Designing a minibinder against an archaeal anticodon-binding domain

The target is an anticodon-binding domain-containing protein from Archaea.

Target sequence: MHSSMGSIERWIYAALEAAAKSQKAGKVPSLPLWLSPTQVRLVPVNKRHLKFCLKLSDSLEKANVRVDVDDRSETVAKRVREAEREWVPYIIVIGDKEVKTKKLPARARGVKKLKTLTMEGLVAEIKRKTKEMPYRPPALPRLLSMRPIFVGS

Starting binder: SNMDIDEMSKEELIAFLQRSIDGLKGMKEEEYAPEYARILEDAKGEVERQILSPEELDDHRFAVRFLINRIAQDLAEAAAEAAQ

Structure prediction before any mutation:
Amino acid sequence: MHSSMGSIERWIYAALEAAAKSQKAGKVPSLPLWLSPTQVRLVPVNKRHLKFCLKLSDSLEKANVRVDVDDRSETVAKRVREAEREWVPYIIVIGDKEVKTKKLPARARGVKKLKTLTMEGLVAEIKRKTKEMPYRPPALPRLLSMRPIFVGS
Amino acid sequence: SNMDIDEMSKEELIAFLQRSIDGLKGMKEEEYAPEYARILEDAKGEVERQILSPEELDDHRFAVRFLINRIAQDLAEAAAEAAQ
């Protein structure tokens, strides 16, 4: 039996050390969550994850969460960069693990660590942060591939 | 390495990504490691081809930190489950 448990732990430590020391988390510009045109952006790793993203986005929309899905044929890294440039409050990459477990590692803007939430937990967090504020549904199509192409998008 | 991703130059980020990719490829037993390596290979290629300004470099640093944190969390959970 080949064991990689020690090498996994060393990789994790090295990776977290390199990512450590948030110096800018409290100063990252953002819109208030209730004003953000998109509150949650789902990024399917590839096309096989799109069905799960659509199902999840339907559930989030029914709970009055503004959600979209970046289904464009761009790399994961590029779609994550573009979501950050748009100041999207919650970015969630959906791969095989998320489809299997239904656990969502969500990046909240201004926070460096991912927080793993269920769909219900994510809804509860957003509701708590937007309580008493008006809700408006999104003005643009849910799928980014169906949105008009503008310079810089 | 004791360097923060937010302080890495383009060349340092490329080297860090390559080391991360090599480490993942050594974890053949982990179900998700091949896809994680491919995602980081794509990110490395984009850093190699595109960065000309400090702002563009910061965008790539963000994406790398995001991906590294996500991968580290997934691997840590897998390791914890194997220890049960």

All structures and outcomes here are computed, and none has been measured in the lab.

How does H60Q/R70I/Q73Y/A76I change affinity for the target? It lowers predicted affinity sharply, leaving no reliable bound structure. In the parent, the best design so far, His60 rests against the target's Arg81 and Gln73 hydrogen-bonds to its Thr116. The binder's Arg70 bonds to the target's Val93 backbone and pairs with Glu98, which isoleucine cannot do, but no single substitution can be blamed.

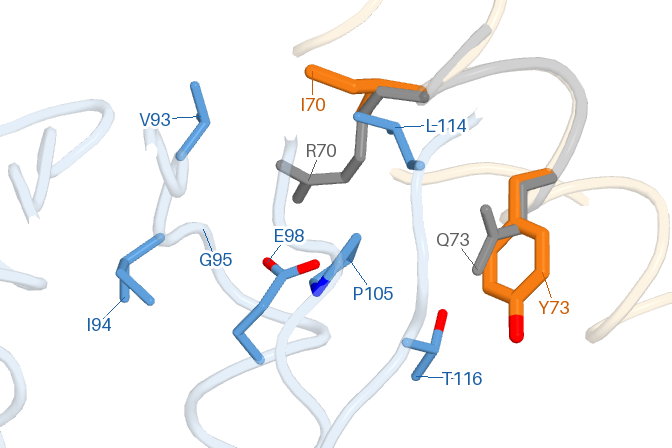
R70I and Q73Y overlaid on the parent's pose near target Val93, Glu98 and Thr116, with old side chains gray, new ones orange and target residues blue. In every panel, a dashed line is a polar contact in that particular model; the discussion ignores those that don't recur across predictions.

True or false: the M3L/E29P variant binds less tightly than the parent. True, according to the prediction. Both binder positions lie in loops, where Met3 grazed the target's Ala18 and Glu29 hydrogen-bonded to its Ser4. Neither replacement keeps a contact, and nearby Glu31 and Tyr32 also release the target, perhaps because proline reshapes their loop.

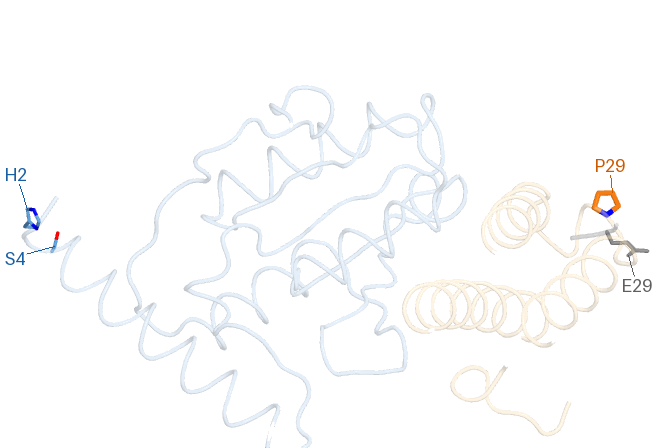
E29P beside target His2 and Ser4.

Good or bad for binding: D74E? Very bad in the model, which no longer settles on a complex. Asp74, on the binder's third helix, pairs with the target's Lys97 but also lies near its Glu98. A longer acid might press closer to that like charge, though this is only an inference.

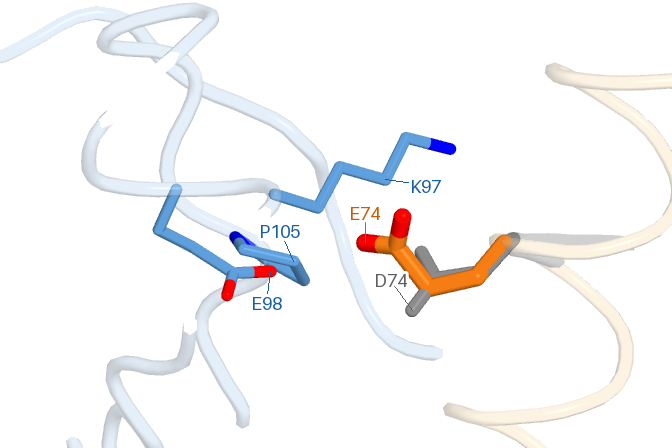
D74E overlaid on the parent's pose near target Lys97 and Glu98.

What does F62V do to affinity? Predicted affinity falls steeply, and no dependable pose emerges. The ring of the binder's Phe62 covers the target's Val80, Glu84 and Arg107. Valine is probably too short to fill that space, and it suits a helix less well.

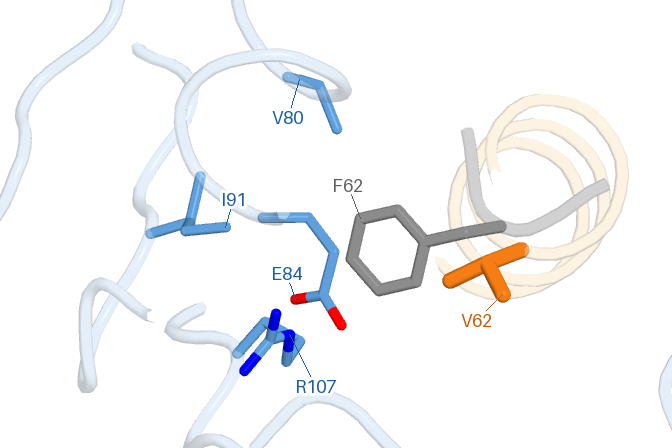
F62V overlaid on the parent's pose near target Val80, Glu84 and Arg107.

True or false: L67W/R70F weakens binding. True, and the predicted loss is large, with the binder's placement left uncertain. Its Leu67 sits against the target's Ala77, where tryptophan may be too bulky. Phenylalanine also cannot make Arg70's polar bonds, so either substitution could contribute.

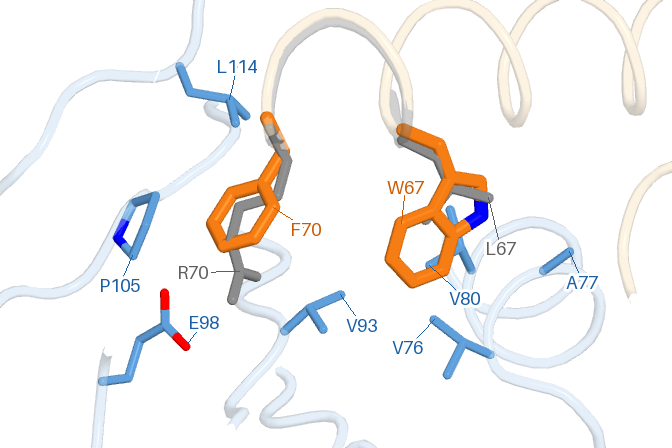
L67W and R70F overlaid on the parent's pose near target Ala77, Val93 and Glu98.

Is E29K/Y32D/R70T/D74F good or bad for binding? Very bad, the prediction says, with no convincing complex. The variant removes the binder's salt bridges to the target's Lys97 and Glu98. It also swaps Tyr32, which lay against the target's Asp96 and Lys97, for an acid that Asp96 might repel.

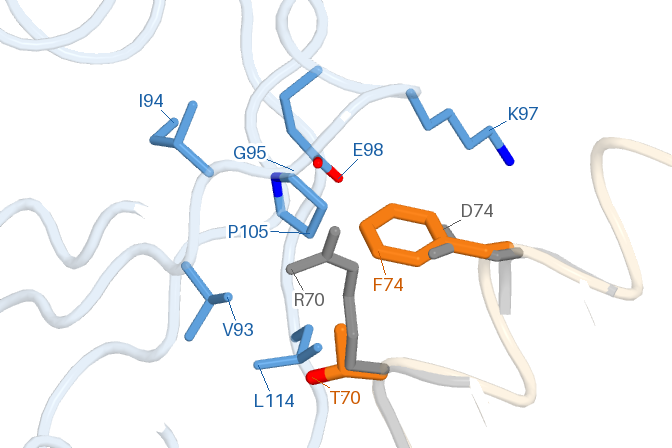
R70T and D74F overlaid on the parent's pose near target Val93, Lys97 and Glu98.

How does E35S/E46A/A63F/I71M affect affinity? Computed affinity drops heavily, and the binding mode becomes uncertain. Glu35 and Glu46, on the binder's second helix, formed salt bridges with the target's Arg48 and Arg81, which neither replacement can do. Phenylalanine may also crowd the spot where the binder's Ala63 meets target Ala77 and Arg81.

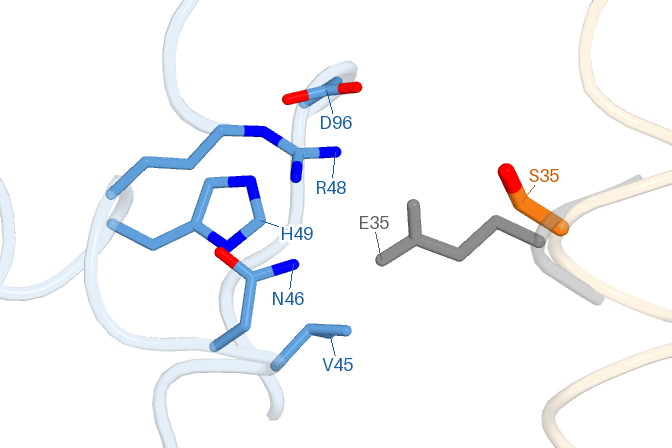
E35S overlaid on the parent's pose near target Val45, Arg48 and Asp96.

True or false: M3K/S20N binds less tightly than the parent. False; it is predicted to bind much more tightly, and it becomes the new parent. The binder's Met3 grazed the target's Ala18, while Ser20, in the first helix, touched its Trp11 and made a backbone hydrogen bond there. Neither new residue holds a lasting contact. Those contacts are evidently dispensable, but the gain itself is unexplained.

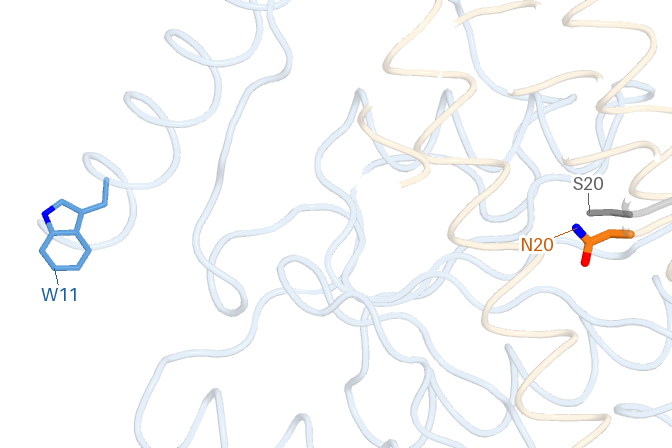
S20N beside target Trp11.

Good or bad for binding: E31Q/E46N? Very bad by prediction, with no trustworthy pose. The binder's Glu31 paired with the target's Lys100, while Glu46 paired with its Arg81 and hydrogen-bonded to Thr75. Amides can still form hydrogen bonds, but they lack the charge that complements this basic surface.

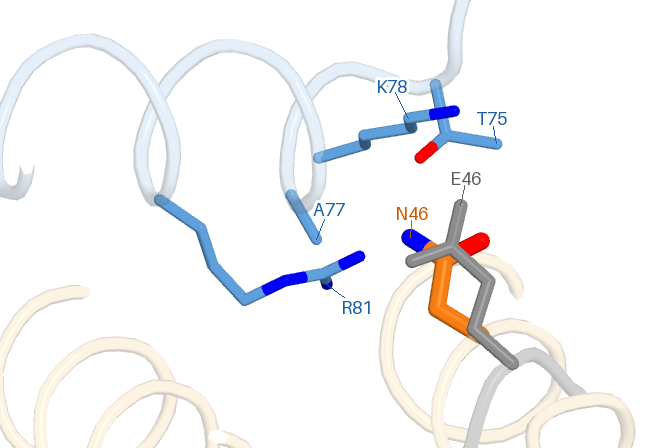
E46N overlaid on the parent's pose near target Thr75 and Arg81.

How does Y36W/E46W change affinity? It greatly reduces modelled affinity, and the complex cannot be placed reliably. The binder's Tyr36 only brushed the target's Lys97. The likelier cause is trading Glu46's bonds to target Thr75 and Arg81 for a bulky neutral ring, although that change is not tested alone.

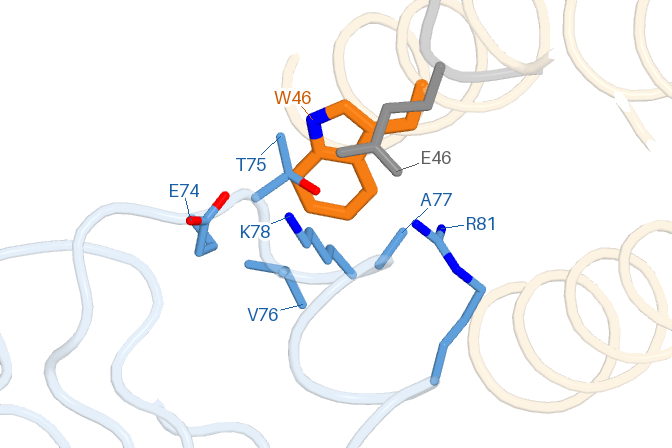
E46W overlaid on the parent's pose near target Thr75, Lys78 and Arg81.

True or false: E31K/R38L/I39D/A43L loosens the binder's hold. True; predicted binding is far weaker and the pose is in doubt. Lysine at binder position 31 would face the target's Lys100, and aspartate replaces Ile39 against the target's hydrophobic Val45 and Val76. Both look like poor matches, whereas the binder's Arg38 and Ala43 had little or no contact to lose.

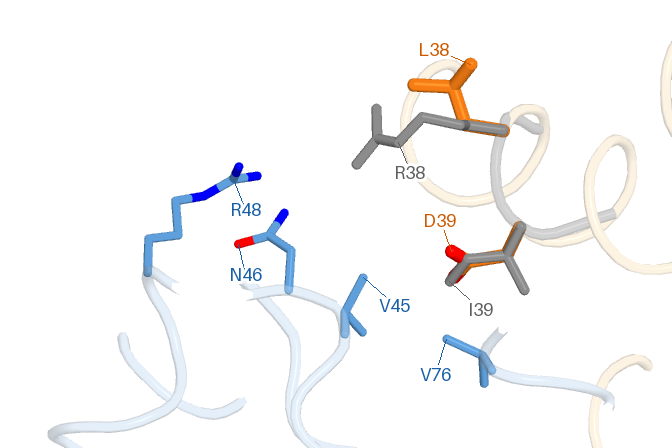
I39D and R38L overlaid on the parent's pose near target Val45, Arg48 and Val76.

Does Y32L/R38L/A63D/L67R help or hurt binding? It hurts badly in the prediction, which finds no clear way to dock the binder. Its Ala63 and Leu67 sat by the target's Ala77, and charges may be costly to bury there. The binder also loses the Tyr32 ring that lay against target Asp96 and Lys97.

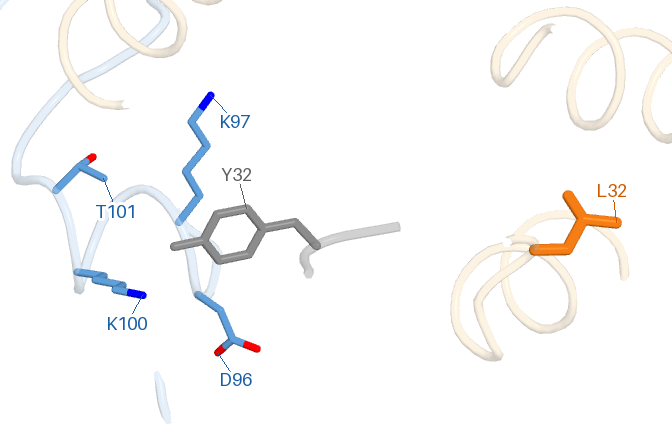
Y32L overlaid on the parent's pose near target Asp96 and Lys97.

How does E30S change affinity? It raises predicted affinity, and this variant takes over as parent. Neither glutamate nor serine at this binder loop position keeps hold of the target. Elsewhere, the binder's Asp6 and Arg65 leave the target's Lys112, removing one attraction and one repulsion, and Phe62 leaves the target's Arg107. These shifts do not clearly explain the gain.

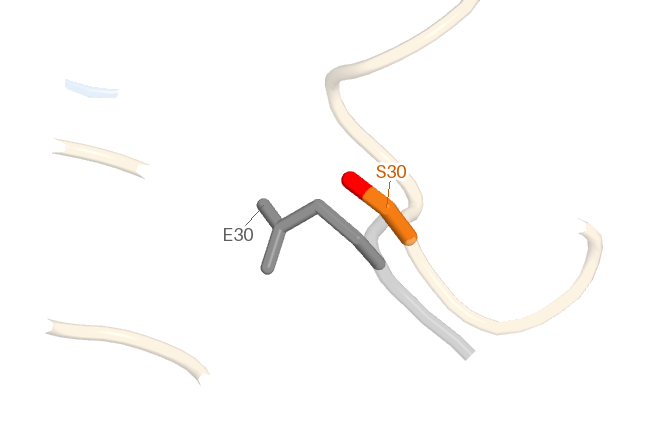
E30S, with no target residue close enough to be drawn.

True or false: E31D binds less tightly than the parent. False; predicted binding is roughly equal, and the parent stays. The shorter acid loses the salt bridge that the binder's Glu31 made with the target's Lys100. That bridge apparently matters little, which casts more suspicion on position 46 in the earlier E31Q/E46N variant.

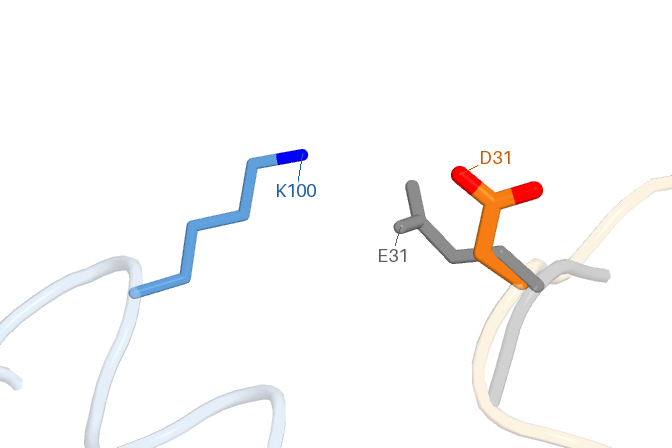
E31D beside target Lys100.

Good or bad for binding: A43Y/L67V? Very bad, as computed, and no credible pose remains. The binder's Ala43 and Leu67 both border the target's Ala77. Tyrosine may overfill one side while valine falls short on the other.

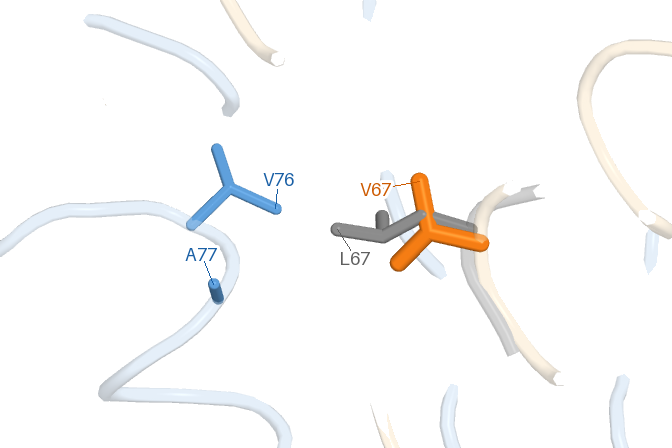
L67V overlaid on the parent's pose near target Val76 and Ala77.

What happens to affinity with F66L/L67H? Predicted affinity falls a long way. The binder's Phe66 spanned the target's Val80, Ile91, Val93 and Arg107, but leucine reaches only Ile91 and Arg107. His67 touches target Val76 as well as Ala77, and the binder's Arg70 loses its bond to the target's Val93 backbone. A few contacts appear elsewhere, but they probably cannot make up for poorer coverage of the hydrophobic patch.

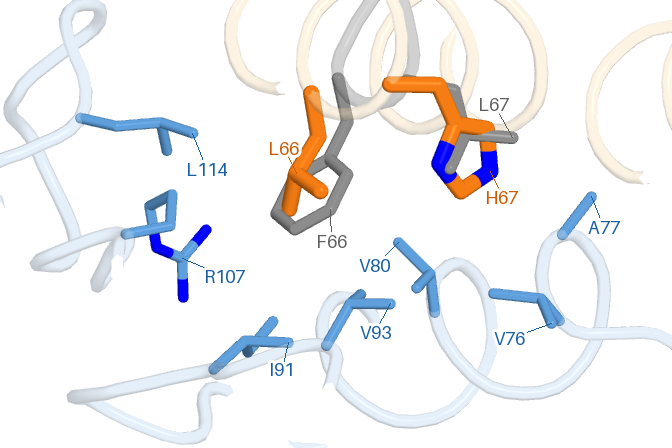
F66L and L67H among target Ala77, Val80, Ile91, Val93 and Arg107.

True or false: G23M/I51P/R70Y/D74S weakens binding. False; it is predicted to bind more tightly and becomes the parent. Binder positions 23 and 51 make no steady contact before or after. Tyr70 gives up arginine's salt bridge and backbone bond, but lies against the target's Val93, Pro105 and Leu114 and hydrogen-bonds to Glu98, something the isoleucine and phenylalanine tried earlier cannot do.

The binder's Ser74 still touches the target's Lys97, losing the salt bridge but also the like charge beside Glu98. Binder Glu35 gains a hydrogen bond to target His49, and binder Glu77 settles against target Thr116. The credit belongs to the four substitutions as a set.

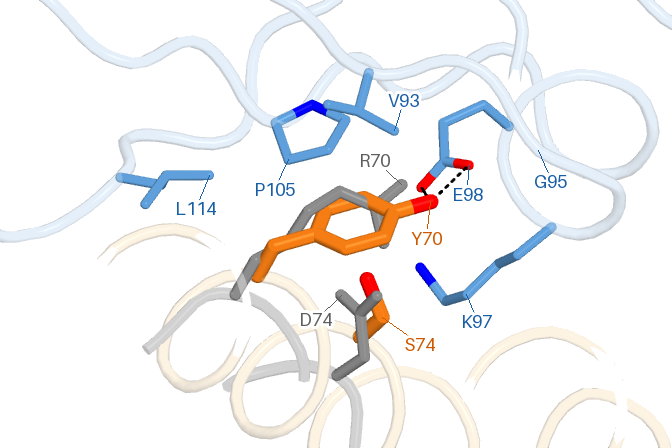
R70Y and D74S near target Val93, Lys97, Glu98, Pro105 and Leu114.

Is E35H/S74T good or bad for binding? Bad, the model predicts. The binder's Glu35 paired with the target's Arg48 and hydrogen-bonded to His49 and the Asp96 backbone, while histidine retains only the contact with Val45. The binder's Thr74 merely skims target Lys97, Glu98 and Pro105. Losing the polar network seems the larger cost, though the two changes are not separated.

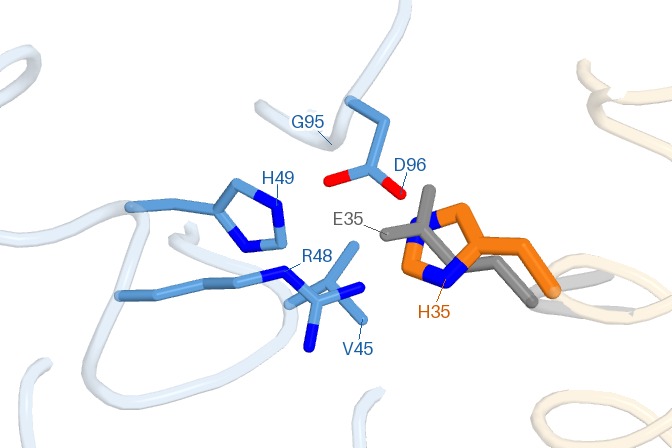
E35H near target Val45, Arg48, His49 and Asp96.

How does S74R change affinity? It leaves predicted affinity about the same, so the parent is kept. Where serine simply touched the target's Lys97, arginine pairs with Glu98 and hydrogen-bonds to Thr101 and the Lys103 backbone. It also puts a positive charge beside target Lys97, which loses its salt bridge to the binder's Glu77. The gains and costs plausibly cancel.

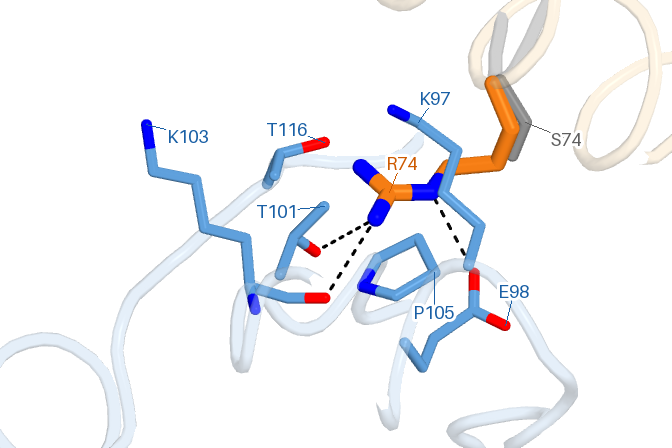
S74R near target Lys97, Glu98, Thr101 and Lys103, with the parent overlaid on the variant's pose.

The best design overall carries M3K/S20N/G23M/E30S/I51P/R70Y/D74S and is predicted to bind far more tightly than the starting binder.

Final binder: SNKDIDEMSKEELIAFLQRNIDMLKGMKESEYAPEYARILEDAKGEVERQPLSPEELDDHRFAVRFLINYIAQSLAEAAAEAAQ

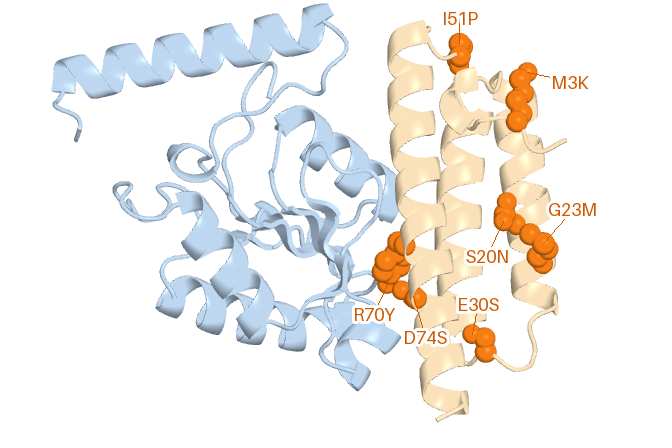
The final complex, with the target pale blue, the binder pale orange and side chains that differ from the start as orange spheres.

The predictions favor a binder that grips this target with its second and third helices. At the center, they favor phenylalanines at binder positions 62 and 66 over the target's Val80, Ile91 and Val93, with Ala63 and Leu67 against its Ala77 and Ile39 against its Val45 and Val76. Tyrosine at binder position 70 appears to suit the mixed surface of target Val93, Leu114 and Glu98.

Around that core, the favored designs keep binder acids facing target bases: Glu35 with Arg48, Glu46 with Arg81, Asp59 with Arg85 and Glu77 with Lys97. Binder position 74 accepts serine or arginine, while glutamate fared very poorly in the starting design. The salt bridge from binder Glu31 and the contacts with the target's N-terminal region appear optional.

The predictions argue against shrinking the two phenylalanines, adding bulk or charge around the target's Ala77, and removing the binder's acids at positions 35 and 46. Most of that evidence comes from combined substitutions, so it says more about regions than about any one residue.